# Side-chain replacements in an antibody against a bacterial DNA repair methyltransferase

The starting design was an antibody Fv directed at a bacterial methylated-DNA--protein-cysteine methyltransferase.

Target sequence: MYNARKEVFTMKYTTPFGPIWLAASDKGITEVAFEPLPESENNVLLQQASRQLSEYFAGTRRHFELPLDYQGTAFQEAAWQGLLTIPYGTTWNYQELATAIGRPKAIRAVGQANRRNPLAILIPCHRVIGKNGKMTGYGGPSEAGLRFKEQLLALERQSRQSS

Starting design: VH: QVQLVESGAEVKKPGSSVKVSCKASGGTFSTFGISWVRQAPGQGPEWMGGIIPYLNILKYAPKFQGRVTITADDFAGTVYMELSSLRSEDTAMYYCAKLLGNPSPYYMDVWGKGTTVTVSS VL: QSVLTQPPSVSAAPGQKVTISCSGSSSNIGLFAVSWYQQLPGTAPKLLIYDNDLRASGIPDRFSGSKSGTSATLGITGLQTGDEADYYCGTLDGSGTLGGVFGGGTKLTVL

Predicted starting complex, target first:
């Protein structure tokens, strides 16, 4: 069945670590999901995202150049913008993220914002680890989500050493 | 290859405003982040602010908050910086610089050659 | 008053090695990646090092960068007279603005 909503475009992207699903509006990428999205048309933004993700997983791209169309509270958006500043191949704890956005007392709240990141990989929530090494997996503490995050971190660290 | 060209040098009176343009070529402008950096004679660079249109980010250094306005025209491939209420200490070389990737205002990989703004009475 | 502190000058003979330090705080260098810029007289700054230790395109391997704690270091080996320039470190300031900050600069003289 054809989806008549022109503002929402979707595609499946197969990563080396499992499939993801991307959504876009006319303005930018709106979602990276780990479960299937309603089938819809592809668009030029999703094609650009697919190419850049392929380069990222090949270890040749460290910085995405894609329009992102996220929406959240002012605090959530500040936290997501802080995530974008975490250097490739490194990790922060939640205290460091809270400090980076000028809210050093808001540790629990940045943790909640990190878990609500709509654009996994593109906004690098995988680069945040809990204070005692506690993992912040995609979609909660599932073993698959934790493994995917660990694989992203390993990819980035290996790629950084090779260059 | 991305190139950045600022508008020409300007001489201004105290209290007036200046608007400097930065035209980008050789890339997909909609994916550019641009910072504005100034450098007074004999001094180090000073970040004034930056815009990352594709992330809906616009930031100003606190020192310039209220006096600086940064805008972008995607069709023209141009970023503008307007500095108001000019003082003699605003005399400097003004640069625009392209940010490397999402979002990294600390990686300015392409710089314009700069333009001089002189504020004198 | 630069947030990032650099020595005002360093010097060494051709062929020798020099290091340039950049001291910051836990809210800037302690969190964010450091970049280094070379500014030859009468020119715009040029990116040398990004992500603490990665060389920008076209930069020879005698330029290197590192970061430890709240300090960063630019290393230059095999000094050439063409390396005479001002050198600036740069990073983000996490004091609530995520704005860019630069060091005050180091003048390198090759004697």
């Amino acid at each position: 069945m054809y989806n008549a909503r022109k503002e929402v475009f979707t595609m499946k992207y197969t990563t080396p670590f499992g499939p993801i699903w991307l959504a876009a509006s006319d303005k930018g990428i709106t979602e990276v999901a780990f479960e299937p999205l309603p089938e819809s048309e592809n668009n030029v933004l999703l094609q650009q995202a697919s190419r850049q993700l392929s380069e990222y997983f090949a270890g040749t791209r460290r910085h995405f150049e894609l329009p992102l169309d996220y929406q959240g509270t002012a605090f959530q958006e500040a936290a997501w913008q802080g995530l974008l500043t975490i250097p490739y191949g490194t990790t922060w704890n939640y205290q460091e993220l809270a400090t980076a956005i000028g809210r050093p007392k808001a540790i629990r709240a940045v943790g909640q914002a990190n878990r609500r990141n709509p654009l996994a990989i593109l906004i690098p929530c995988h680069r945040v680890i809990g204070k005692n090494g506690k993992m912040t997996g995609y979609g909660g503490p599932s073993e698959a989500g934790l493994r995917f995050k660990e694989q992203l971190l390993a990819l980035e660290r290996q790629s950084r050493q090779s260059s | 290859q991305v190139q950045l060209v600022e508008s020409g040098a300007e001489v201004k009176k105290p209290g007036s405003s200046v608007k400097v343009s930065c035209k980008a070529s050789g890339g997909t402008f909609s994916t550019f982040g641009i910072s504005w950096v100034r450098q007074a004679p004999g001094q180090g660079p000073e970040w004034m602010g930056g815009i990352i249109p594709y992330l809906n980010i616009l930031k100003y250094a606190p020192k310039f908050q209220g006096r600086v306005t940064i805008t972008a025209d995607d069709f023209a491939g141009t970023v503008y910086m307007e500095l108001s209420s000019l003082r003699s200490e605003d005399t400097a070389m003004y640069y625009c610089a392209k940010l490397l990737g999402n979002p990294s205002p600390y990686y300015m990989d392409v710089w314009g050659k700069g333009t001089t703004v002189t504020v004198s009475s | 008053q630069s947030v990032l502190t650099q020595p005002p000058s360093v010097s060494a003979a051709p062929g020798q090695k020099v290091t340039i330090s950049c001291s910051g705080s836990s809210s800037n260098i302690g969190l964010f990646a450091v970049s280094w810029y070379q500014q030859l007289p009468g020119t715009a700054p040029k990116l040398l090092i990004y992500d603490n230790d990665l060389r920008a395109s076209g930069i020879p391997d005698r330029f290197s960068g590192s970061k430890s704690g709240t300090s960063a270091t630019l290393g230059i080996t095999g000094l050439q007279t063409g390396d005479e320039a001002d050198y600036y470190c740069g990073t983000l300031d996490g004091s609530g603005t995520l704005g860019g900050v630069f060091g005050g600069g180091t003048k390198l003289t090759v004697l």

Every structure and binding outcome here was computed, and none was measured. Residues are numbered sequentially along each chain.

The heavy chain lay along a target loop. Heavy-chain Asn102 hydrogen-bonded to the backbone of target Phe64, while heavy-chain Tyr54 and Leu55 covered target Leu66, Pro67 and Leu68. Light-chain Leu31 and Phe32 rested against target Trp92 and Ala100, and light-chain Asp51 and Asp53 formed salt bridges with target Arg160.

Each round began from the parent sequence, meaning the best design up to that point, and was judged against it.

## Round 1: isoleucine in place of light-chain Leu54

With isoleucine in place of light-chain Leu54, predicted binding held about steady. Both side chains lay against target Arg62, suggesting that this contact tolerated either branching pattern. The parent sequence kept leucine.

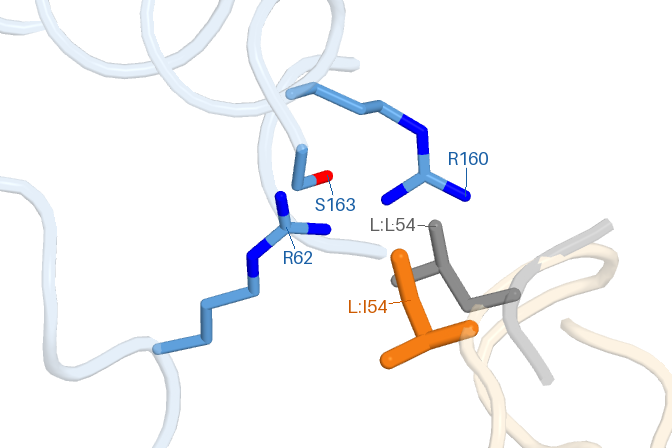
Isoleucine (orange) in place of light-chain Leu54 (gray), with target Arg62, Arg160 and Ser163 (blue). Here and below, any dashes link polar atoms that lie close in one sampled model; the text counts only contacts that most of the models share.

## Round 2: threonine in place of heavy-chain Leu100

The variant with threonine in place of heavy-chain Leu100 was predicted to engage the target about as strongly as the parent sequence. Leucine had only grazed target His63, and threonine only grazed target Phe64 and Glu65, so little seemed to depend on either. Leucine stayed.

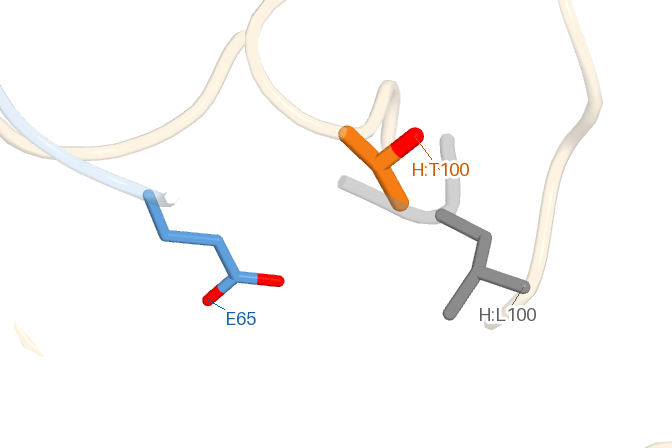
Threonine in place of heavy-chain Leu100, with target Glu65.

## Round 3: leucine in place of light-chain Asp51

Leucine in place of light-chain Asp51 made a far worse predicted binder and was dropped. Aspartate had held target Arg160 through a salt bridge and a backbone hydrogen bond. The variant had no reliable pose, but leucine cannot pair with a positive charge, which plausibly explained the loss.

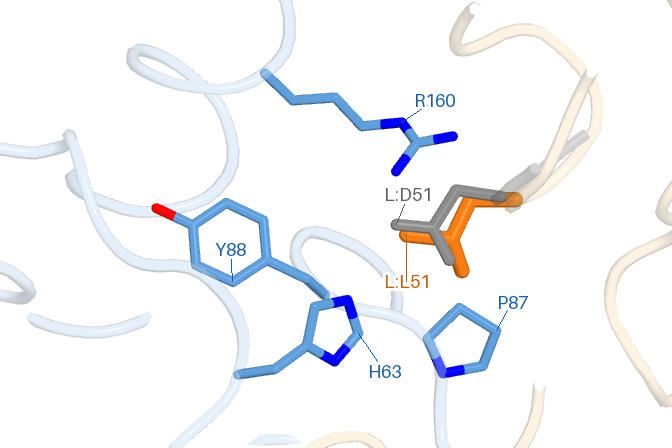
Leucine in place of light-chain Asp51, overlaid on the parent pose, with target His63, Pro87, Tyr88 and Arg160.

## Round 4: serine in place of heavy-chain Gly101, aspartate in place of light-chain Asn52, glutamate in place of light-chain Leu54

Next to the parent sequence, this variant was predicted to bind far worse, and it was discarded. Heavy-chain Gly101 had skimmed target His63, Phe64 and Glu65, light-chain Asn52 had no stable contact, and light-chain Leu54 had leaned on target Arg62. Added acids might seem suited to the nearby arginines, yet no dependable pose emerged, and no single replacement could be blamed.

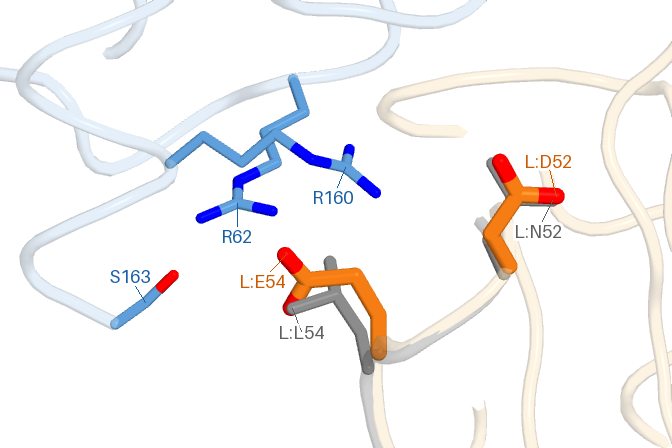
Glutamate in place of light-chain Leu54 and aspartate in place of Asn52, overlaid on the parent pose, with target Arg62, Arg160 and Ser163.

## Round 5: asparagine in place of light-chain Thr97

When asparagine went in place of light-chain Thr97, predicted binding went up, and the variant became the parent sequence. Neither residue touched the target steadily, and heavy-chain Thr31 lost its packing against target Glu65. The contacts did not explain the gain, though an indirect effect on loop shape was possible.

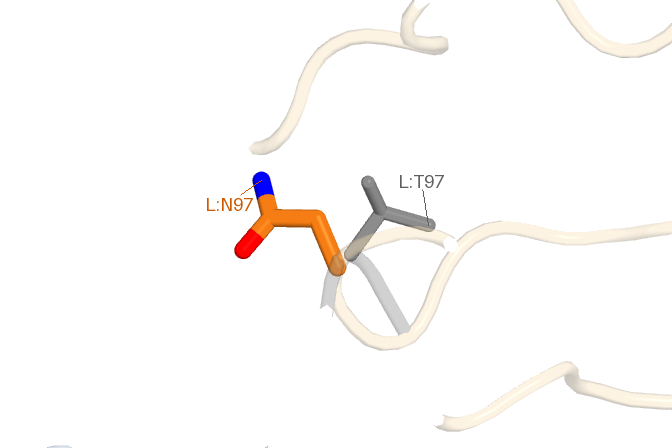
Asparagine in place of light-chain Thr97, with no target residue near enough to show.

## Round 6: tyrosine in place of heavy-chain Asn102, arginine in place of heavy-chain Ser104, phenylalanine in place of light-chain Leu31

The predicted effect of these replacements was strongly negative, and none was kept. Heavy-chain Asn102 had bonded to the backbone of target Phe64, and heavy-chain Ser104 had brushed target His63 and Leu84. Light-chain Leu31 had fitted against target Trp92, Glu96, Thr99 and Ala100. Every new side chain was larger, so crowding was conceivable, but there was no trustworthy pose to check.

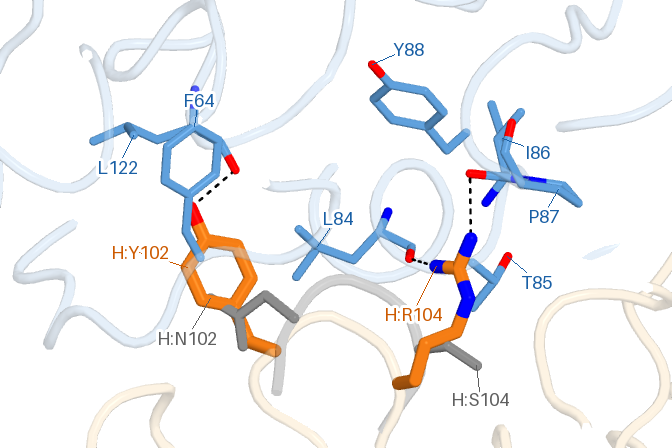
Tyrosine in place of heavy-chain Asn102 and arginine in place of Ser104, with target Phe64, Leu84, Thr85 and Tyr88 among the neighbors.

## Round 7: threonine in place of light-chain Leu31

Introducing threonine in place of light-chain Leu31 gave much looser predicted binding, so leucine remained. Threonine still met target Trp92, but lost the backbone hydrogen bond to it and the packing against target Glu96, Thr99 and Ala100. The shorter, more polar side chain apparently could not span this patch. New packing by light-chain Tyr50 on target His63 and by heavy-chain Leu55 on target Tyr70 did not compensate.

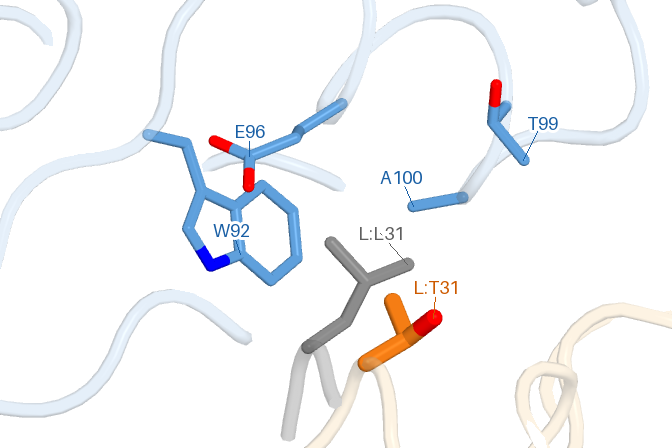
Threonine in place of light-chain Leu31, with target Trp92, Glu96, Thr99 and Ala100.

## Round 8: leucine in place of heavy-chain Asn102, arginine in place of light-chain Leu31, phenylalanine in place of light-chain Leu98

This variant was predicted to engage the target far less strongly than the parent sequence and was set aside. Heavy-chain Leu102, lacking asparagine's amide, made only glancing contacts and no hydrogen bonds to target Phe64. Light-chain Arg31 kept target Thr99 and Ala100 but lost Trp92 and Glu96. These losses probably outweighed the new packing of light-chain Phe98 on target Gln81 and a salt bridge from heavy-chain Lys98 to target Glu65.

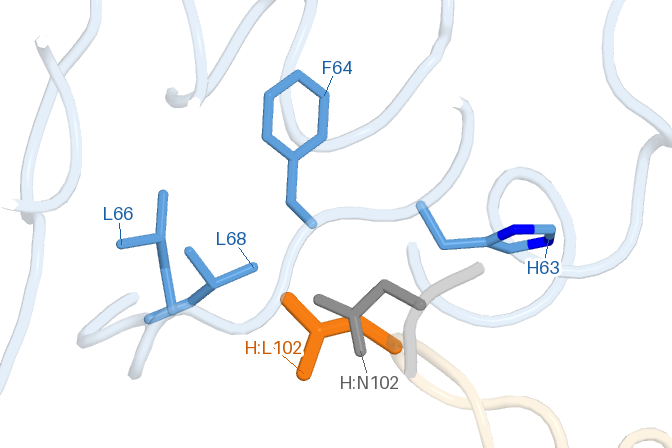
Leucine in place of heavy-chain Asn102, with target His63, Phe64, Leu66 and Leu68.

## Round 9: phenylalanine in place of heavy-chain Leu55, serine in place of light-chain Leu54, leucine in place of light-chain Gly94

Together these made a much poorer predicted binder than the parent sequence, which stood. Heavy-chain Leu55 had contacted target Leu68 and Tyr70, light-chain Leu54 had met target Arg62, and light-chain Gly94 had skirted target Thr99 through Gly102. Without a credible pose, added bulk and lost packing could not be told apart as causes.

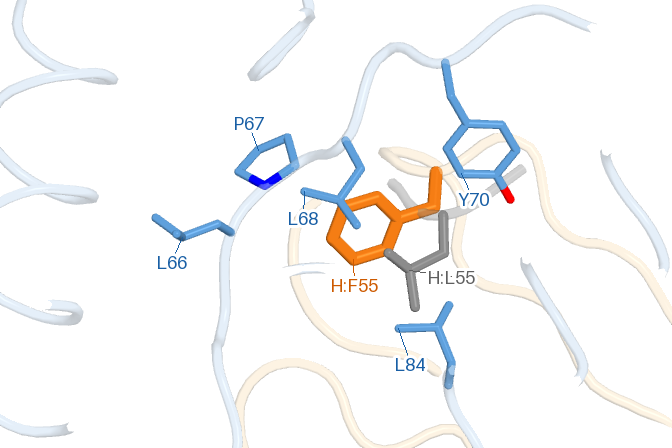
Phenylalanine in place of heavy-chain Leu55, overlaid on the parent pose, with target Leu66, Pro67, Leu68, Tyr70 and Leu84.

## Round 10: tyrosine in place of light-chain Asp53

Beside the parent sequence, the variant with tyrosine in place of light-chain Asp53 bound far worse in the prediction and was rejected. The ring lay against target Arg160 where a salt bridge had been. Light-chain Asp51 also lost its bonds to that arginine and hydrogen-bonded to target His63 instead. Packing seemed a poor substitute for charge pairing here.

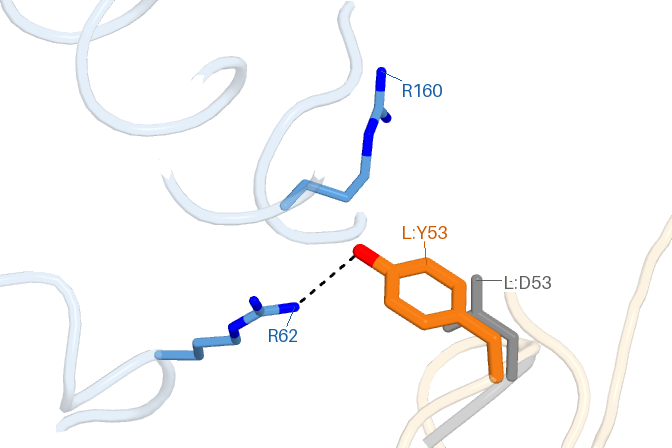
Tyrosine in place of light-chain Asp53, with target Arg62 and Arg160.

## Round 11: alanine in place of heavy-chain Leu55, isoleucine in place of heavy-chain Asn102, tyrosine in place of light-chain Leu31

With these replacements, predicted binding went down sharply, and the parent sequence was unchanged. The original residues had contacted target Leu68, Phe64 and Trp92, respectively. Alanine offers less packing surface, isoleucine has no amide, and tyrosine is bulkier than leucine. Any of these might have mattered, but the variant could not be placed with confidence.

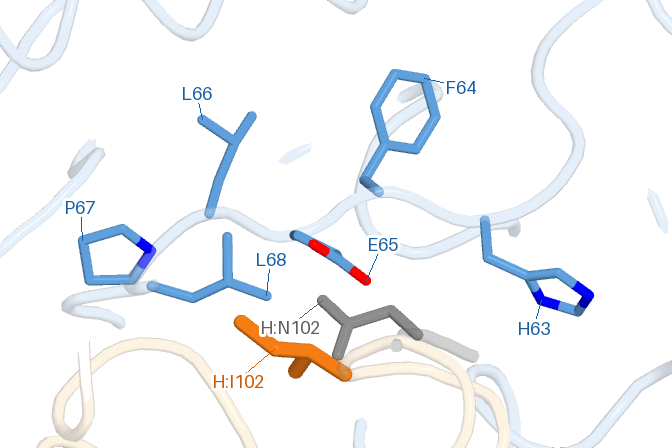
Isoleucine in place of heavy-chain Asn102, with the target loop from His63 to Leu68.

## Round 12: asparagine in place of light-chain Asp51

The computed effect of asparagine in place of light-chain Asp51 was strongly negative, so aspartate stayed. In this parent sequence it formed salt bridges with target Arg62 as well as Arg160. Asparagine keeps nearly the same shape without the charge, yet like leucine it yielded no reliable pose. Charge was therefore the likely requirement.

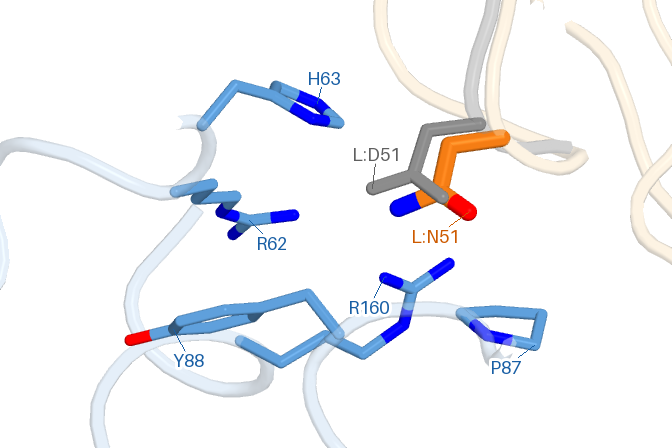
Asparagine in place of light-chain Asp51, overlaid on the parent pose, with target Arg62, His63, Pro87, Tyr88 and Arg160.

## Round 13: glutamate in place of heavy-chain Gly101

Putting glutamate in place of heavy-chain Gly101 led to much looser predicted binding, and glycine was retained. Glutamate pressed on target His63, which glycine had only skimmed, and the antibody shifted. Heavy-chain Thr31 and Tyr54 gained packing on target Glu65, but heavy-chain Asn102 lost its backbone pairing with target Phe64, and light-chain Leu31 its hydrogen bond to target Trp92. There may have been little room for a side chain.

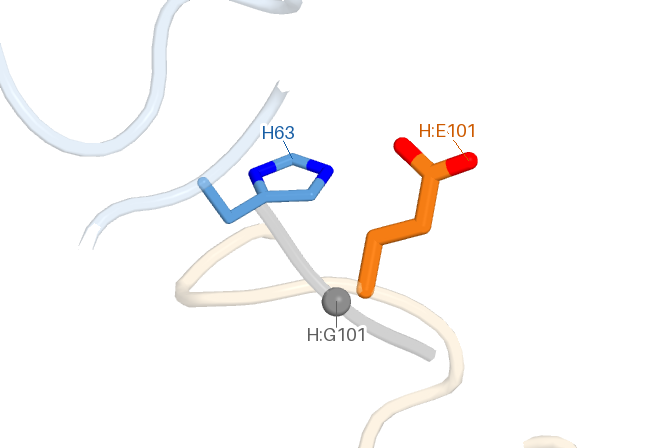
Glutamate in place of heavy-chain Gly101, with the parent overlaid on the variant's pose and target His63 shown.

## Round 14: isoleucine in place of heavy-chain Leu58, valine in place of heavy-chain Pro103, proline in place of heavy-chain Ser104

This variant was predicted to engage the target more strongly than the parent sequence, and it took over that role. Heavy-chain position 58 made no steady contact before or after. Heavy-chain Val103 touched target His63 and Leu84 more lightly than proline had, while heavy-chain Pro104 packed against target Thr85, beyond serine's faint contacts.

Heavy-chain Tyr106 also gained packing on target Thr85 and a hydrogen bond to its backbone, and heavy-chain Lys98 formed a salt bridge with target Glu65. Heavy-chain Asn102 gave up packing on target Phe64, and light-chain Leu31 its hydrogen bond to target Trp92. Moving the proline may have reshaped the loop favorably, but the credit belonged to the set.

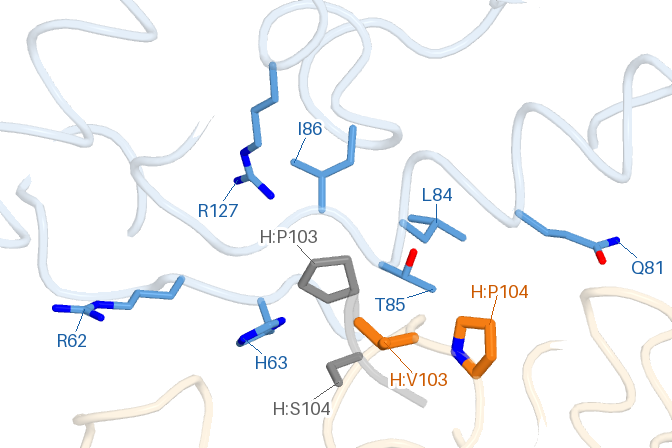
Valine in place of heavy-chain Pro103 and proline in place of Ser104, with target His63, Gln81, Leu84 and Thr85 among the neighbors.

## Round 15: serine in place of light-chain Gly96

Serine in place of light-chain Gly96 made a worse predicted binder than the new parent sequence and was not kept. Glycine had grazed target Ala100, Ile101 and Gly102, whereas serine made no lasting contact. Heavy-chain Tyr106 let go of target Thr85, and light-chain Leu31 of target Ala100. The loop perhaps relied on glycine's flexibility.

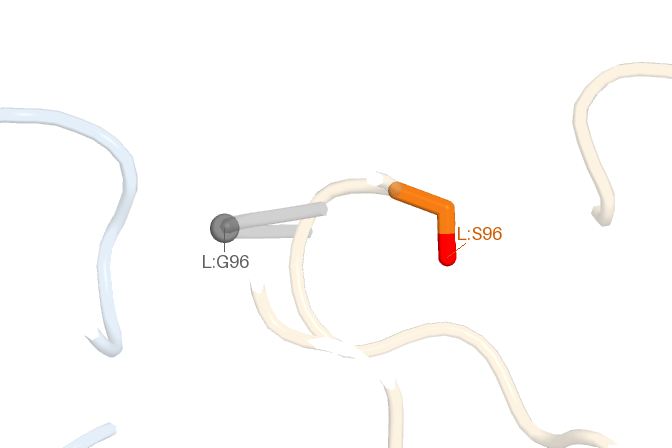
Serine in place of light-chain Gly96, with the parent overlaid on the variant's pose and no target residue near enough to show.

## Round 16: aspartate in place of heavy-chain Asn102, glutamate in place of light-chain Asp53, alanine in place of light-chain Leu54

Compared with the parent sequence, this variant was expected to bind far worse, and it was abandoned. Heavy-chain Asn102 had bonded to the backbone of target Phe64 and Leu66, and aspartate lacks its side-chain hydrogen-bond donor. Light-chain Glu53 lengthened the acid that had paired with target Arg160, while light-chain Ala54 shortened the side chain facing target Arg62. No convincing pose emerged, and the cause remained unresolved.

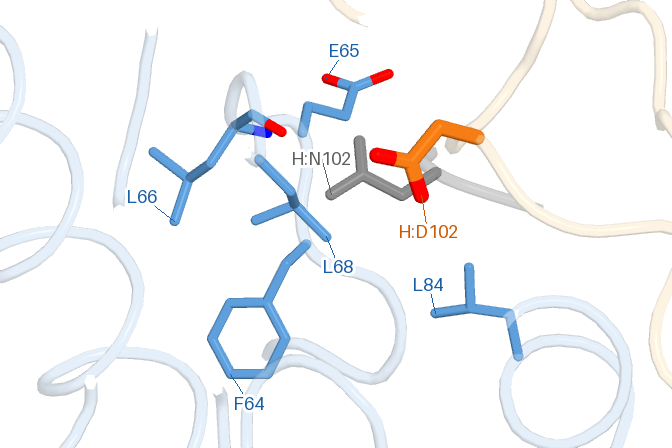
Aspartate in place of heavy-chain Asn102, overlaid on the parent pose, with target Phe64, Glu65, Leu66, Leu68 and Leu84.

## Round 17: proline in place of light-chain Ala33

With proline in place of light-chain Ala33, predicted binding went down, and alanine stayed. Both residues packed against target Pro87, but heavy-chain Asn102 lost its backbone pairing with target Phe64. Proline's rigid ring may have subtly altered how the antibody sat.

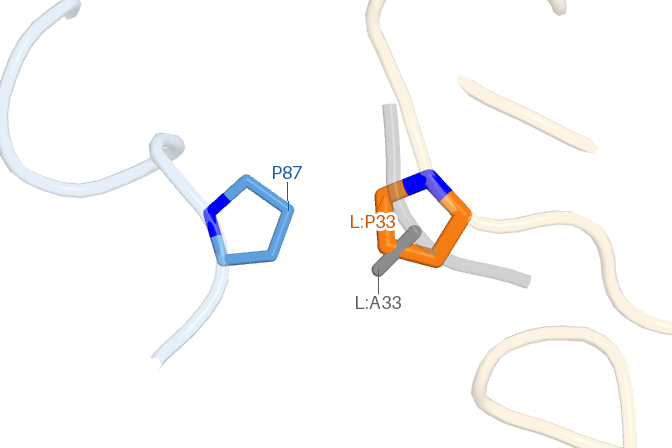
Proline in place of light-chain Ala33, with target Pro87.

## The resulting design

The best design was the round 14 variant. It carried asparagine in place of light-chain Thr97 and, in the heavy chain, isoleucine in place of Leu58, valine in place of Pro103 and proline in place of Ser104. It was predicted to bind better than the starting design, with moderate confidence in the modelled interface.

Final design: VH: QVQLVESGAEVKKPGSSVKVSCKASGGTFSTFGISWVRQAPGQGPEWMGGIIPYLNIIKYAPKFQGRVTITADDFAGTVYMELSSLRSEDTAMYYCAKLLGNVPPYYMDVWGKGTTVTVSS VL: QSVLTQPPSVSAAPGQKVTISCSGSSSNIGLFAVSWYQQLPGTAPKLLIYDNDLRASGIPDRFSGSKSGTSATLGITGLQTGDEADYYCGTLDGSGNLGGVFGGGTKLTVL

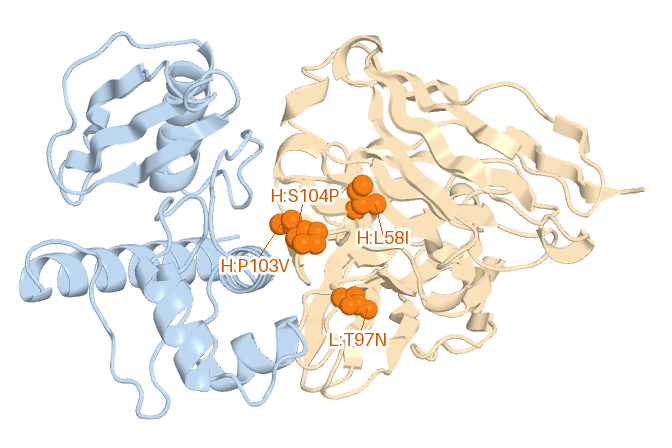
The whole final complex, with the target in pale blue, the antibody in pale orange and the side chains that differ from the start as orange spheres.

## What this target wants from a binder

The predictions favored aspartates at light-chain positions 51 and 53, facing target Arg160, and leucine at light-chain position 31, spanning target Trp92 to Ala100. Along the target loop around Phe64, they favored glycine at heavy-chain position 101 and appeared to favor asparagine at 102, although that residue was only ever replaced alongside others.

The best design also covered target Thr85 with heavy-chain Pro104 and Tyr106, and target Leu68 and Tyr70 with heavy-chain Leu55, though none of these was tested alone. Asparagine at light-chain position 97 helped predicted binding without any steady contact.

The predictions argued against neutralizing either aspartate, shortening light-chain Leu31 to threonine, or putting glutamate at heavy-chain position 101. Less strongly, they disfavored serine at light-chain position 96 and proline at 33. Isoleucine at light-chain position 54 and threonine at heavy-chain position 100 were tolerated but brought no predicted gain.